Client: The target is a PTS EIIA type-4 domain-containing protein from Lachnospiraceae: MEQFLLASHGSLARAMKETAAFLLGTNENVHCLCAYVDEASMNLEQMVGEWAAGRKTEEHWTVITDIFGGSVNNEFMKYAGDPGVNLVAGMSLPLVIGLLNQPGQVGPDAIRAVLAQVRSSIAYCNDMMEKQDMEDEDF

The starting minibinder is: SQAEKFLAEIAKEQAKDLSKAEIKIVKTRIRDSRNALLWFIVQEHKTDGGFTKADEEQSVKELNAIYDKAYAVLEELKAKWLAREAAAQ

The two are predicted to dock like this:
Amino acid sequence: MEQFLLASHGSLARAMKETAAFLLGTNENVHCLCAYVDEASMNLEQMVGEWAAGRKTEEHWTVITDIFGGSVNNEFMKYAGDPGVNLVAGMSLPLVIGLLNQPGQVGPDAIRAVLAQVRSSIAYCNDMMEKQDMEDEDF
Amino acid sequence: SQAEKFLAEIAKEQAKDLSKAEIKIVKTRIRDSRNALLWFIVQEHKTDGGFTKADEEQSVKELNAIYDKAYAVLEELKAKWLAREAAAQ
Repeated sequence: MEQFLLASHGSLARAMKETAAFLLGTNENVHCLCAYVDEASMNLEQMVGEWAAGRKTEEHWTVITDIFGGSVNNEFMKYAGDPGVNLVAGMSLPLVIGLLNQPGQVGPDAIRAVLAQVRSSIAYCNDMMEKQDMEDEDF
Repeated sequence: SQAEKFLAEIAKEQAKDLSKAEIKIVKTRIRDSRNALLWFIVQEHKTDGGFTKADEEQSVKELNAIYDKAYAVLEELKAKWLAREAAAQ
């Protein structure tokens, strides 16, 4: 059973889950963890520990965090060696869509392929504007 | 597939009496959902040498077949709205 956990500082994960549902429809296997938004979410270690303890053996989890090396990402790193856990950093809408769109089990090769595709879409779009060439001279 | 799941959710809108604004939102969802998934098909051709141009064309055809059905639902929603407006005159 493929499960996805979107985890962020603040409400980014919830917004991302909602936006993914807007574009792909509601997914019962997409969850969010929004740290530091209220008293209950201030204890990150407890929240992540509760997620970890609640996993079922048949579940495969892909955790998508916001900032690589931030406190949320670091907490999930404690579980990245567990069987059935994938940890990805750099949450973005294309990343979430790309991972949700994977056929079958989400394995390391599929994750790496989606990351490569997503990295190619991170752009300073002004660099992609076609120059109007007024000279054909070779310099 | 995520496209088929999306279509199933859009099809549920057929039972609802949506406002004009809500129908415009459904249109936006269909368009942008299709474009998002299409983008990944194109990237797979660009980044995976085993994913040929013929594979890309077949995947696009399959995607479009699903989204054509979603657009048919949109047209039914528009027609239903127009009928309600005509009945209210």

Consultant: None of these binders has been made or assayed; structures and binding outcomes alike are predictions.

Client: Binder Thr47, in helix 2, only grazes target Gln117. With T47K, would the binder hold on more firmly?

Consultant: No, about as firmly in the prediction. Lysine merely brushes target Ala116, so its length and charge seem to find little use. The starting design remains the incumbent.

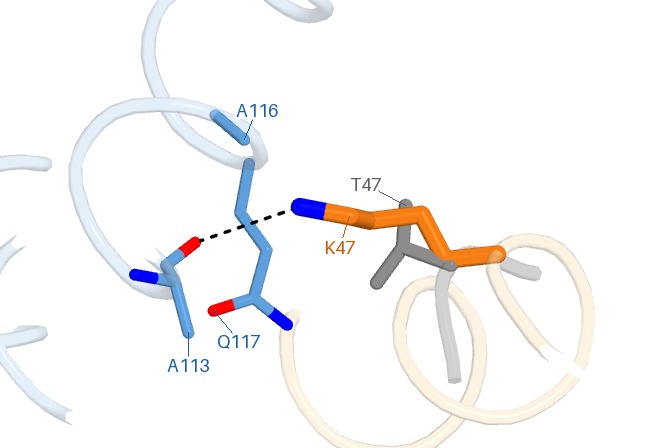
T47K beside target Ala113, Ala116 and Gln117, with the old side chain gray, the new one orange and target residues blue. Throughout, dashed lines are the polar contacts of just the one model drawn; the text counts only contacts that most of the models share.

Client: Characterise F6Y/D32V/L37Q. Binder Phe6 rests on target Leu23 and Leu24, Asp32 skims target Leu23, and Leu37 meets target Leu24 and Asn101.

Consultant: Predicted binding is severely impaired, and the pose becomes uncertain. Adding polar groups against the target's leucines may be costly, but no mutation can be blamed individually.

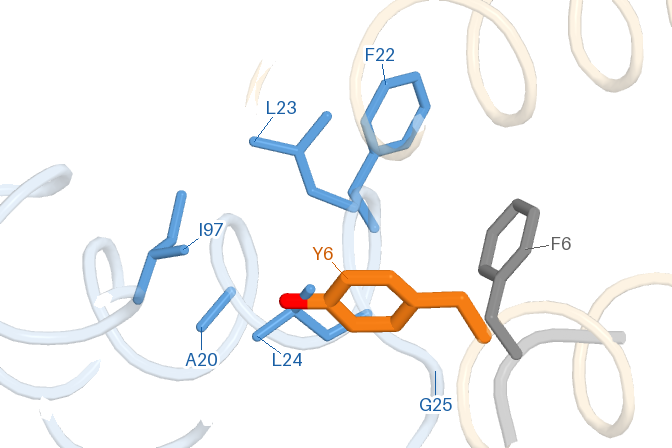
F6Y, overlaid on the earlier pose, near target Leu23 and Leu24.

Client: Binder Phe40, in helix 2, lies against target Pro94, Ile97, Gly98, Gln117 and Val118. What's the verdict on F40V?

Consultant: Unfavourable, with weaker predicted binding. Valine reaches only target Asn101, and new hydrogen bonds from binder Gln43 and Thr47 to target Gln117 don't compensate. It is probably too short to fill the largely nonpolar pocket.

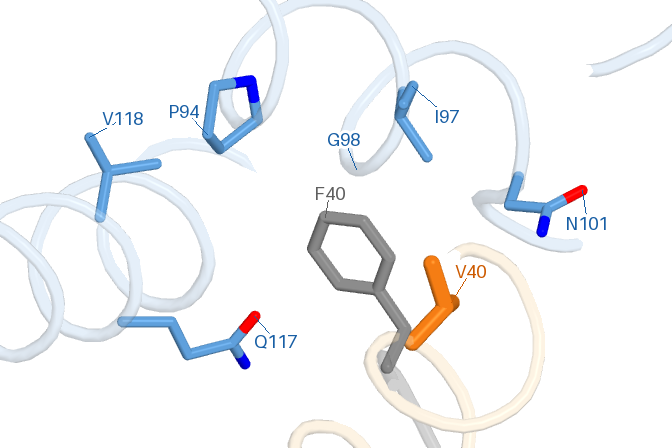
F40V with target Pro94, Ile97, Gly98, Asn101, Gln117 and Val118.

Client: Binder Glu9, in helix 1, sits against the target's Gly25 and Thr26 loop, hydrogen bonding to Thr26's backbone and side chain. Does E9I bind less well than the incumbent?

Consultant: Yes, less well, as modelled. Isoleucine still touches target Gly25, but its hydrocarbon side chain cannot accept hydrogen bonds, which likely explains the loss.

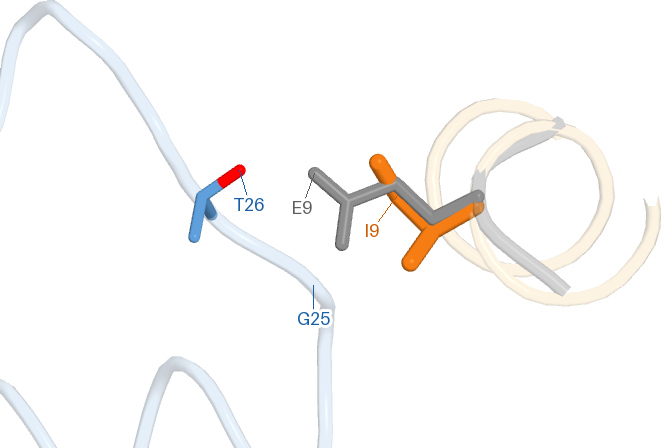
E9I beside target Gly25 and Thr26.

Client: Returning to binder Phe40, in the pocket around target Ile97, tell me if F40S compromises binding.

Consultant: Yes, predicted binding is compromised, and no reliable pose emerges. Serine is small and polar, so, as with valine, the pocket presumably misses the ring's bulk.

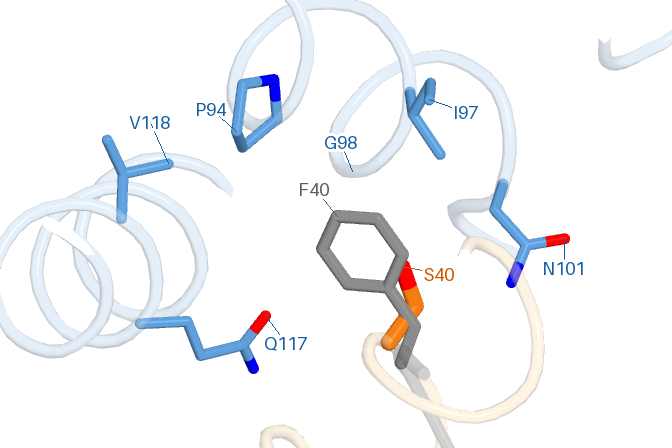
F40S with target Pro94, Ile97, Gly98 and Val118.

Client: Binder Glu44, in helix 2, just brushes target Gln117. Would E44Q give a firmer hold?

Consultant: Yes, a firmer one is predicted, and this becomes the incumbent. Glutamine still only brushes that residue. Binder Gln2 gains contact with target Leu24 and Thr47 with target Ala113, while binder Glu9 loses its packing against target Thr26. Shedding a negative charge may suit this acidic target, though the contacts don't establish that.

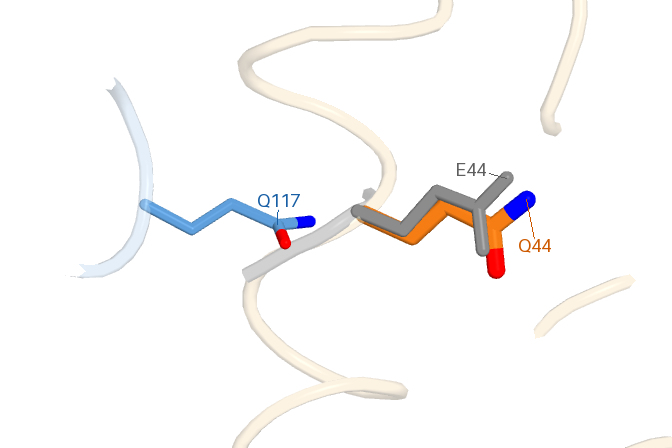
E44Q beside target Gln117.

Client: Characterise Q2R/Q14R/E56L. Binder Gln2 touches target Leu24 and Leu100 and hydrogen bonds to Asn27; binder Gln14 and Glu56 have no lasting contact.

Consultant: Predicted binding is impaired. Arg2 lies against target Leu24 and Asn27 without the hydrogen bond, while the other two stay off the target. Binder Glu9 regains packing with target Thr26, but Phe40 loses target Gln117 and Thr47 loses target Ala113. The cause can't be assigned to one mutation.

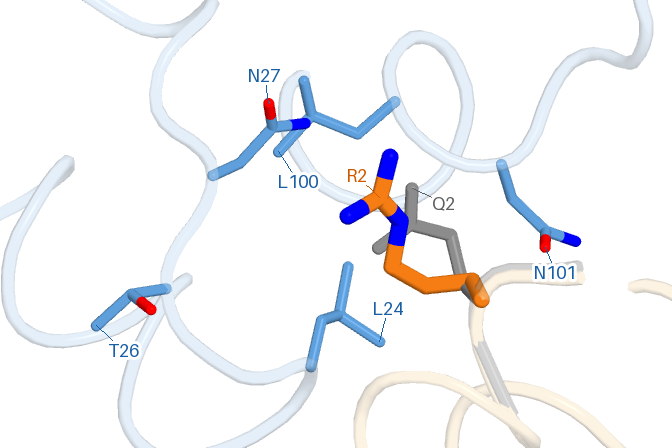
Q2R near target Leu24, Asn27 and Leu100.

Client: Binder Val60, in helix 3, has no stable contact with the target. What's the verdict on V60A?

Consultant: Neutral: predicted binding is essentially unchanged. Alanine stays off the target too, and binder Gln2 slips from target Leu100 at no evident cost. Valine stays.

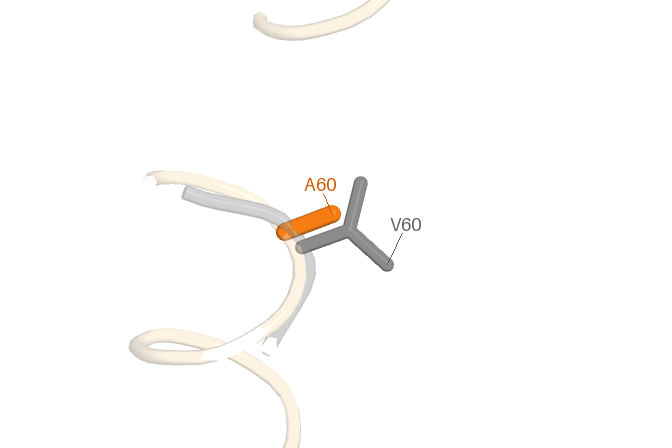
V60A, with no target residue close enough to draw.

Client: Binder Gly49 is in a loop, without any persistent target contact. Does G49P bind less well than the incumbent?

Consultant: No, it is predicted to bind better, and it takes over. Proline makes no contact itself, but binder Trp39 gains target Val118 and Gln43 hydrogen bonds to target Ser120, while binder Thr47 leaves target Ala113. Proline restricts the backbone, so it may steady the loop and the neighbouring helix 2.

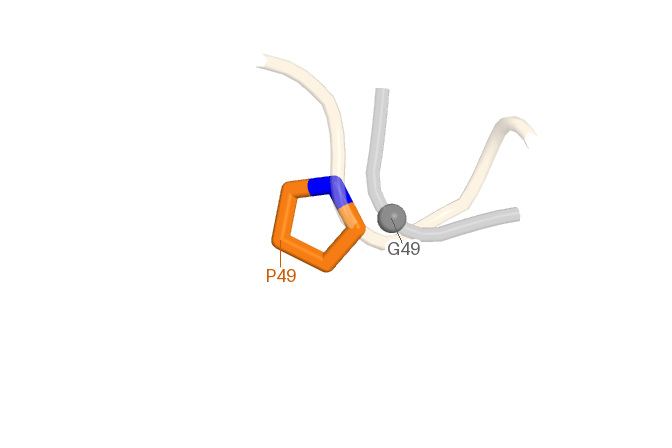
G49P, with no target residue nearby.

Client: Binder Val60 still sits off the target. Tell me if V60A compromises binding in this incumbent.

Consultant: No, modelled binding is intact, and alanine again makes no contact. Binder Lys20 picks up the target's terminal Asp138 and Phe139, and binder Ile23 also meets Phe139, without evident benefit. The mutation isn't kept.

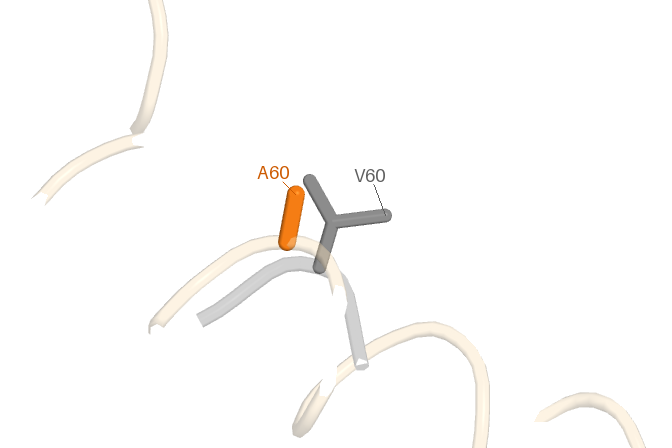
V60A, with no target residue within drawing range.

Client: Binder Gln2 hydrogen bonds to target Asn27 and touches Leu100. Binder Lys5 grazes target Leu24 and Asn27, and binder Ala36 grazes target Ile97. Would Q2R/K5A/A36V hold more firmly?

Consultant: Yes, more firmly in the prediction, making it the incumbent. Arg2 lies against target Leu100 and Asn101, Ala5 has no lasting contact, and Val36 packs against target Ile97. Binder Thr47 also meets target Ala116. Valine's extra methyl groups plausibly suit the nonpolar isoleucine, but this design can't apportion the credit.

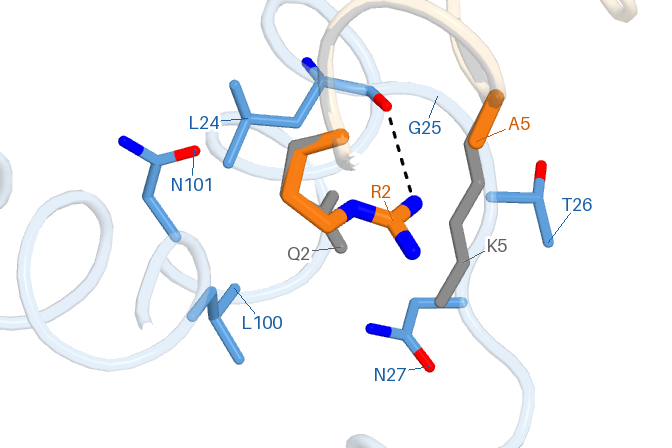
Q2R and K5A near target Leu24, Asn27, Leu100 and Asn101.

Client: Characterise E9M/R29E/F40M. Binder Glu9 hydrogen bonds to target Thr26, and Phe40 fills the pocket by target Ile97. Binder Arg29 leans on target Phe22 and hydrogen bonds to the backbone of target Ala21 and Phe22.

Consultant: Predicted binding is greatly impaired, with no trustworthy pose. Methionine lacks both the carboxylate at 9 and the flat ring at 40, and glutamate cannot donate arginine's hydrogen bonds to backbone carbonyls. Any of these could contribute.

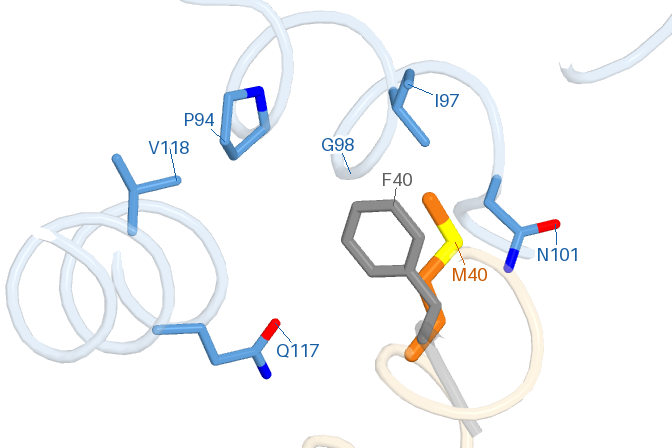
F40M with target Pro94, Ile97, Gly98 and Val118.

Client: Binder Arg2 rests against target Leu100 and Asn101. What's the verdict on R2Q?

Consultant: Unfavourable, with weaker computed binding. Glutamine touches the same residues, so the contacts don't explain it. Arginine's charge or reach may help here, although Q2R also appeared in an earlier combination that fared worse.

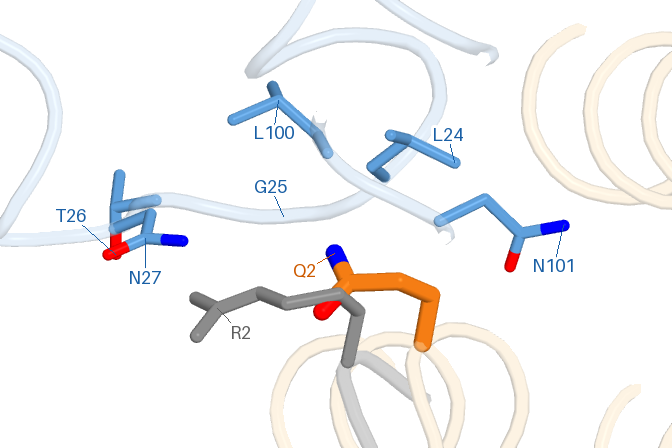
R2Q near target Leu100 and Asn101.

Client: Binder Arg2 meets target Leu100 and Asn101, Gln44 skims target Gln117, and Pro49 stays off the target. Does R2Q/Q44E/P49G bind less well than the incumbent?

Consultant: Yes, far less well by prediction. Gln2 touches target Leu24 and Leu100 and hydrogen bonds to the latter's backbone; Glu44 still skims, and Gly49 makes no contact. Binder Trp39 and Phe40 lose target Val118, and Gln43 loses its bond to target Ser120. The drop exceeds that of R2Q alone, suggesting that Gln44, Pro49 or both still matter.

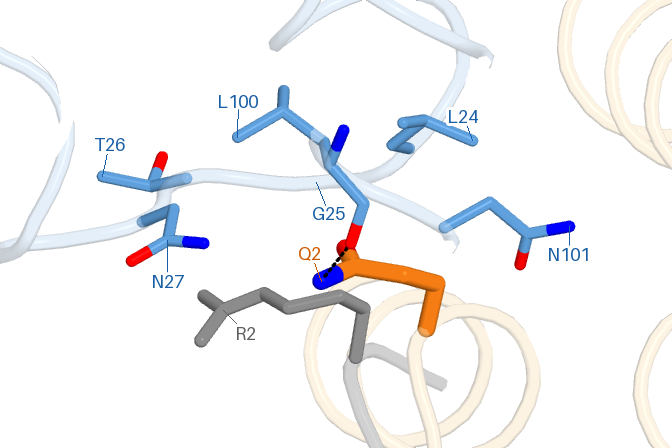
R2Q near target Leu24 and Leu100.

Client: Binder Glu56, in helix 3, has no regular target contact. Tell me if E56L compromises binding.

Consultant: No, binding is expected to stay about the same. Leucine doesn't engage the target either, which probably explains the tolerance. The incumbent stands.

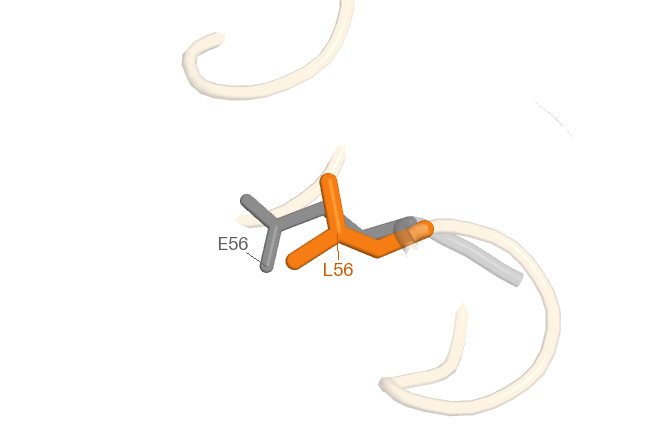
E56L, with no target residue close by.

Client: Again at binder Arg2, against target Leu100 and Asn101, would R2H hold more firmly?

Consultant: No, less firmly, as modelled. Histidine keeps both neighbours and even adds a hydrogen bond to target Leu100's backbone. Like glutamine, it is shorter than arginine and mostly uncharged, which may outweigh that bond.

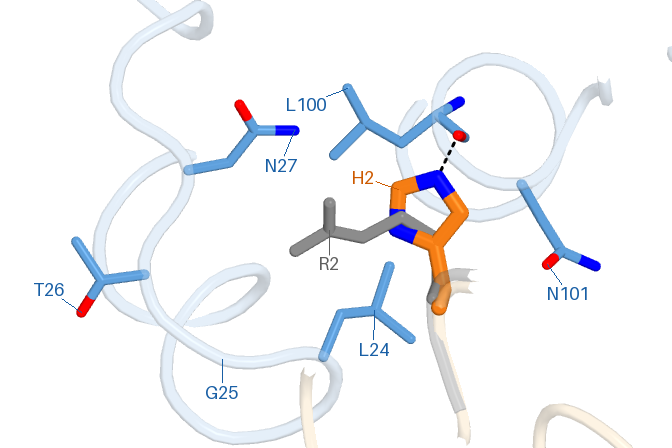
R2H near target Leu100 and Asn101.

Client: Characterise A21E. Binder Ala21, in helix 2, has no sustained target contact.

Consultant: Predicted binding is unchanged. Glutamate also stays clear of the target, presumably leaving its charge little to act on. Alanine stays.

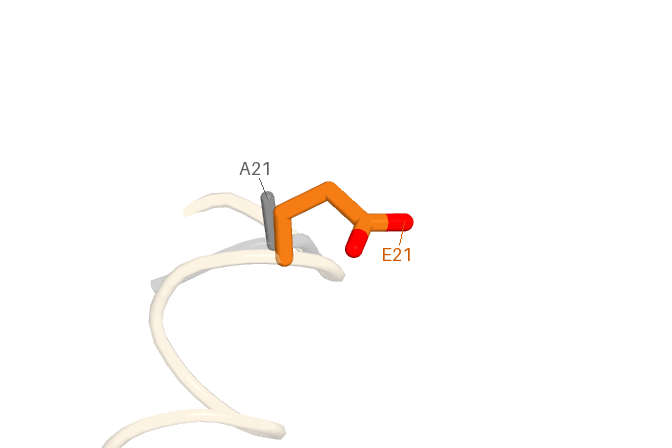
A21E, with no target residue near enough to show.

Client: Which design is best overall?

Consultant: The one carrying Q2R/K5A/A36V/E44Q/G49P, with a confidently modelled interface and far better predicted binding than the start: SRAEAFLAEIAKEQAKDLSKAEIKIVKTRIRDSRNVLLWFIVQQHKTDPGFTKADEEQSVKELNAIYDKAYAVLEELKAKWLAREAAAQ

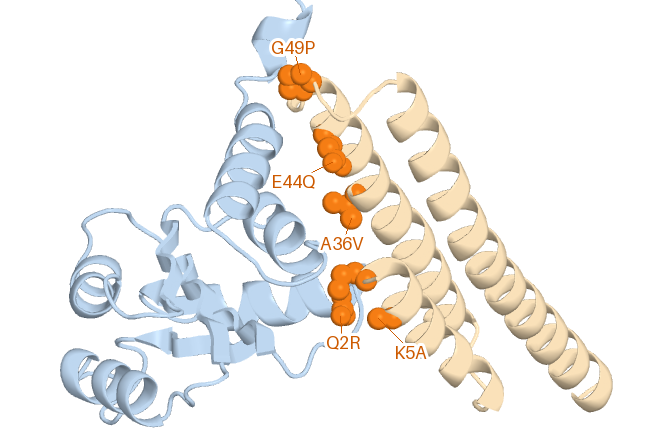
The final complex, with the target pale blue, the binder pale orange and side chains that differ from the start as orange spheres.

Client: What does this target want from a binder?

Consultant: The predictions favour a large aromatic at binder position 40 for the pocket around target Ile97, glutamate at 9 for target Thr26, and arginine at 2 beside target Leu100 and Asn101. Glutamine at 44 and proline at 49 also help, apparently indirectly.

Other positions carry the modelled interface but are never varied alone. Nonpolar binder Phe6, Val36, Leu37 and Trp39 cover target Leu23, Leu24, Ile97 and Val118. Binder Arg29 and Ser33 hydrogen bond to the target backbone from Ala21 to Leu23, and binder Gln43 to target Ser120.

The predictions argue against shrinking binder Phe40, giving up Glu9's hydrogen bonds, swapping Arg2 for glutamine or histidine, or replacing several core contacts at once.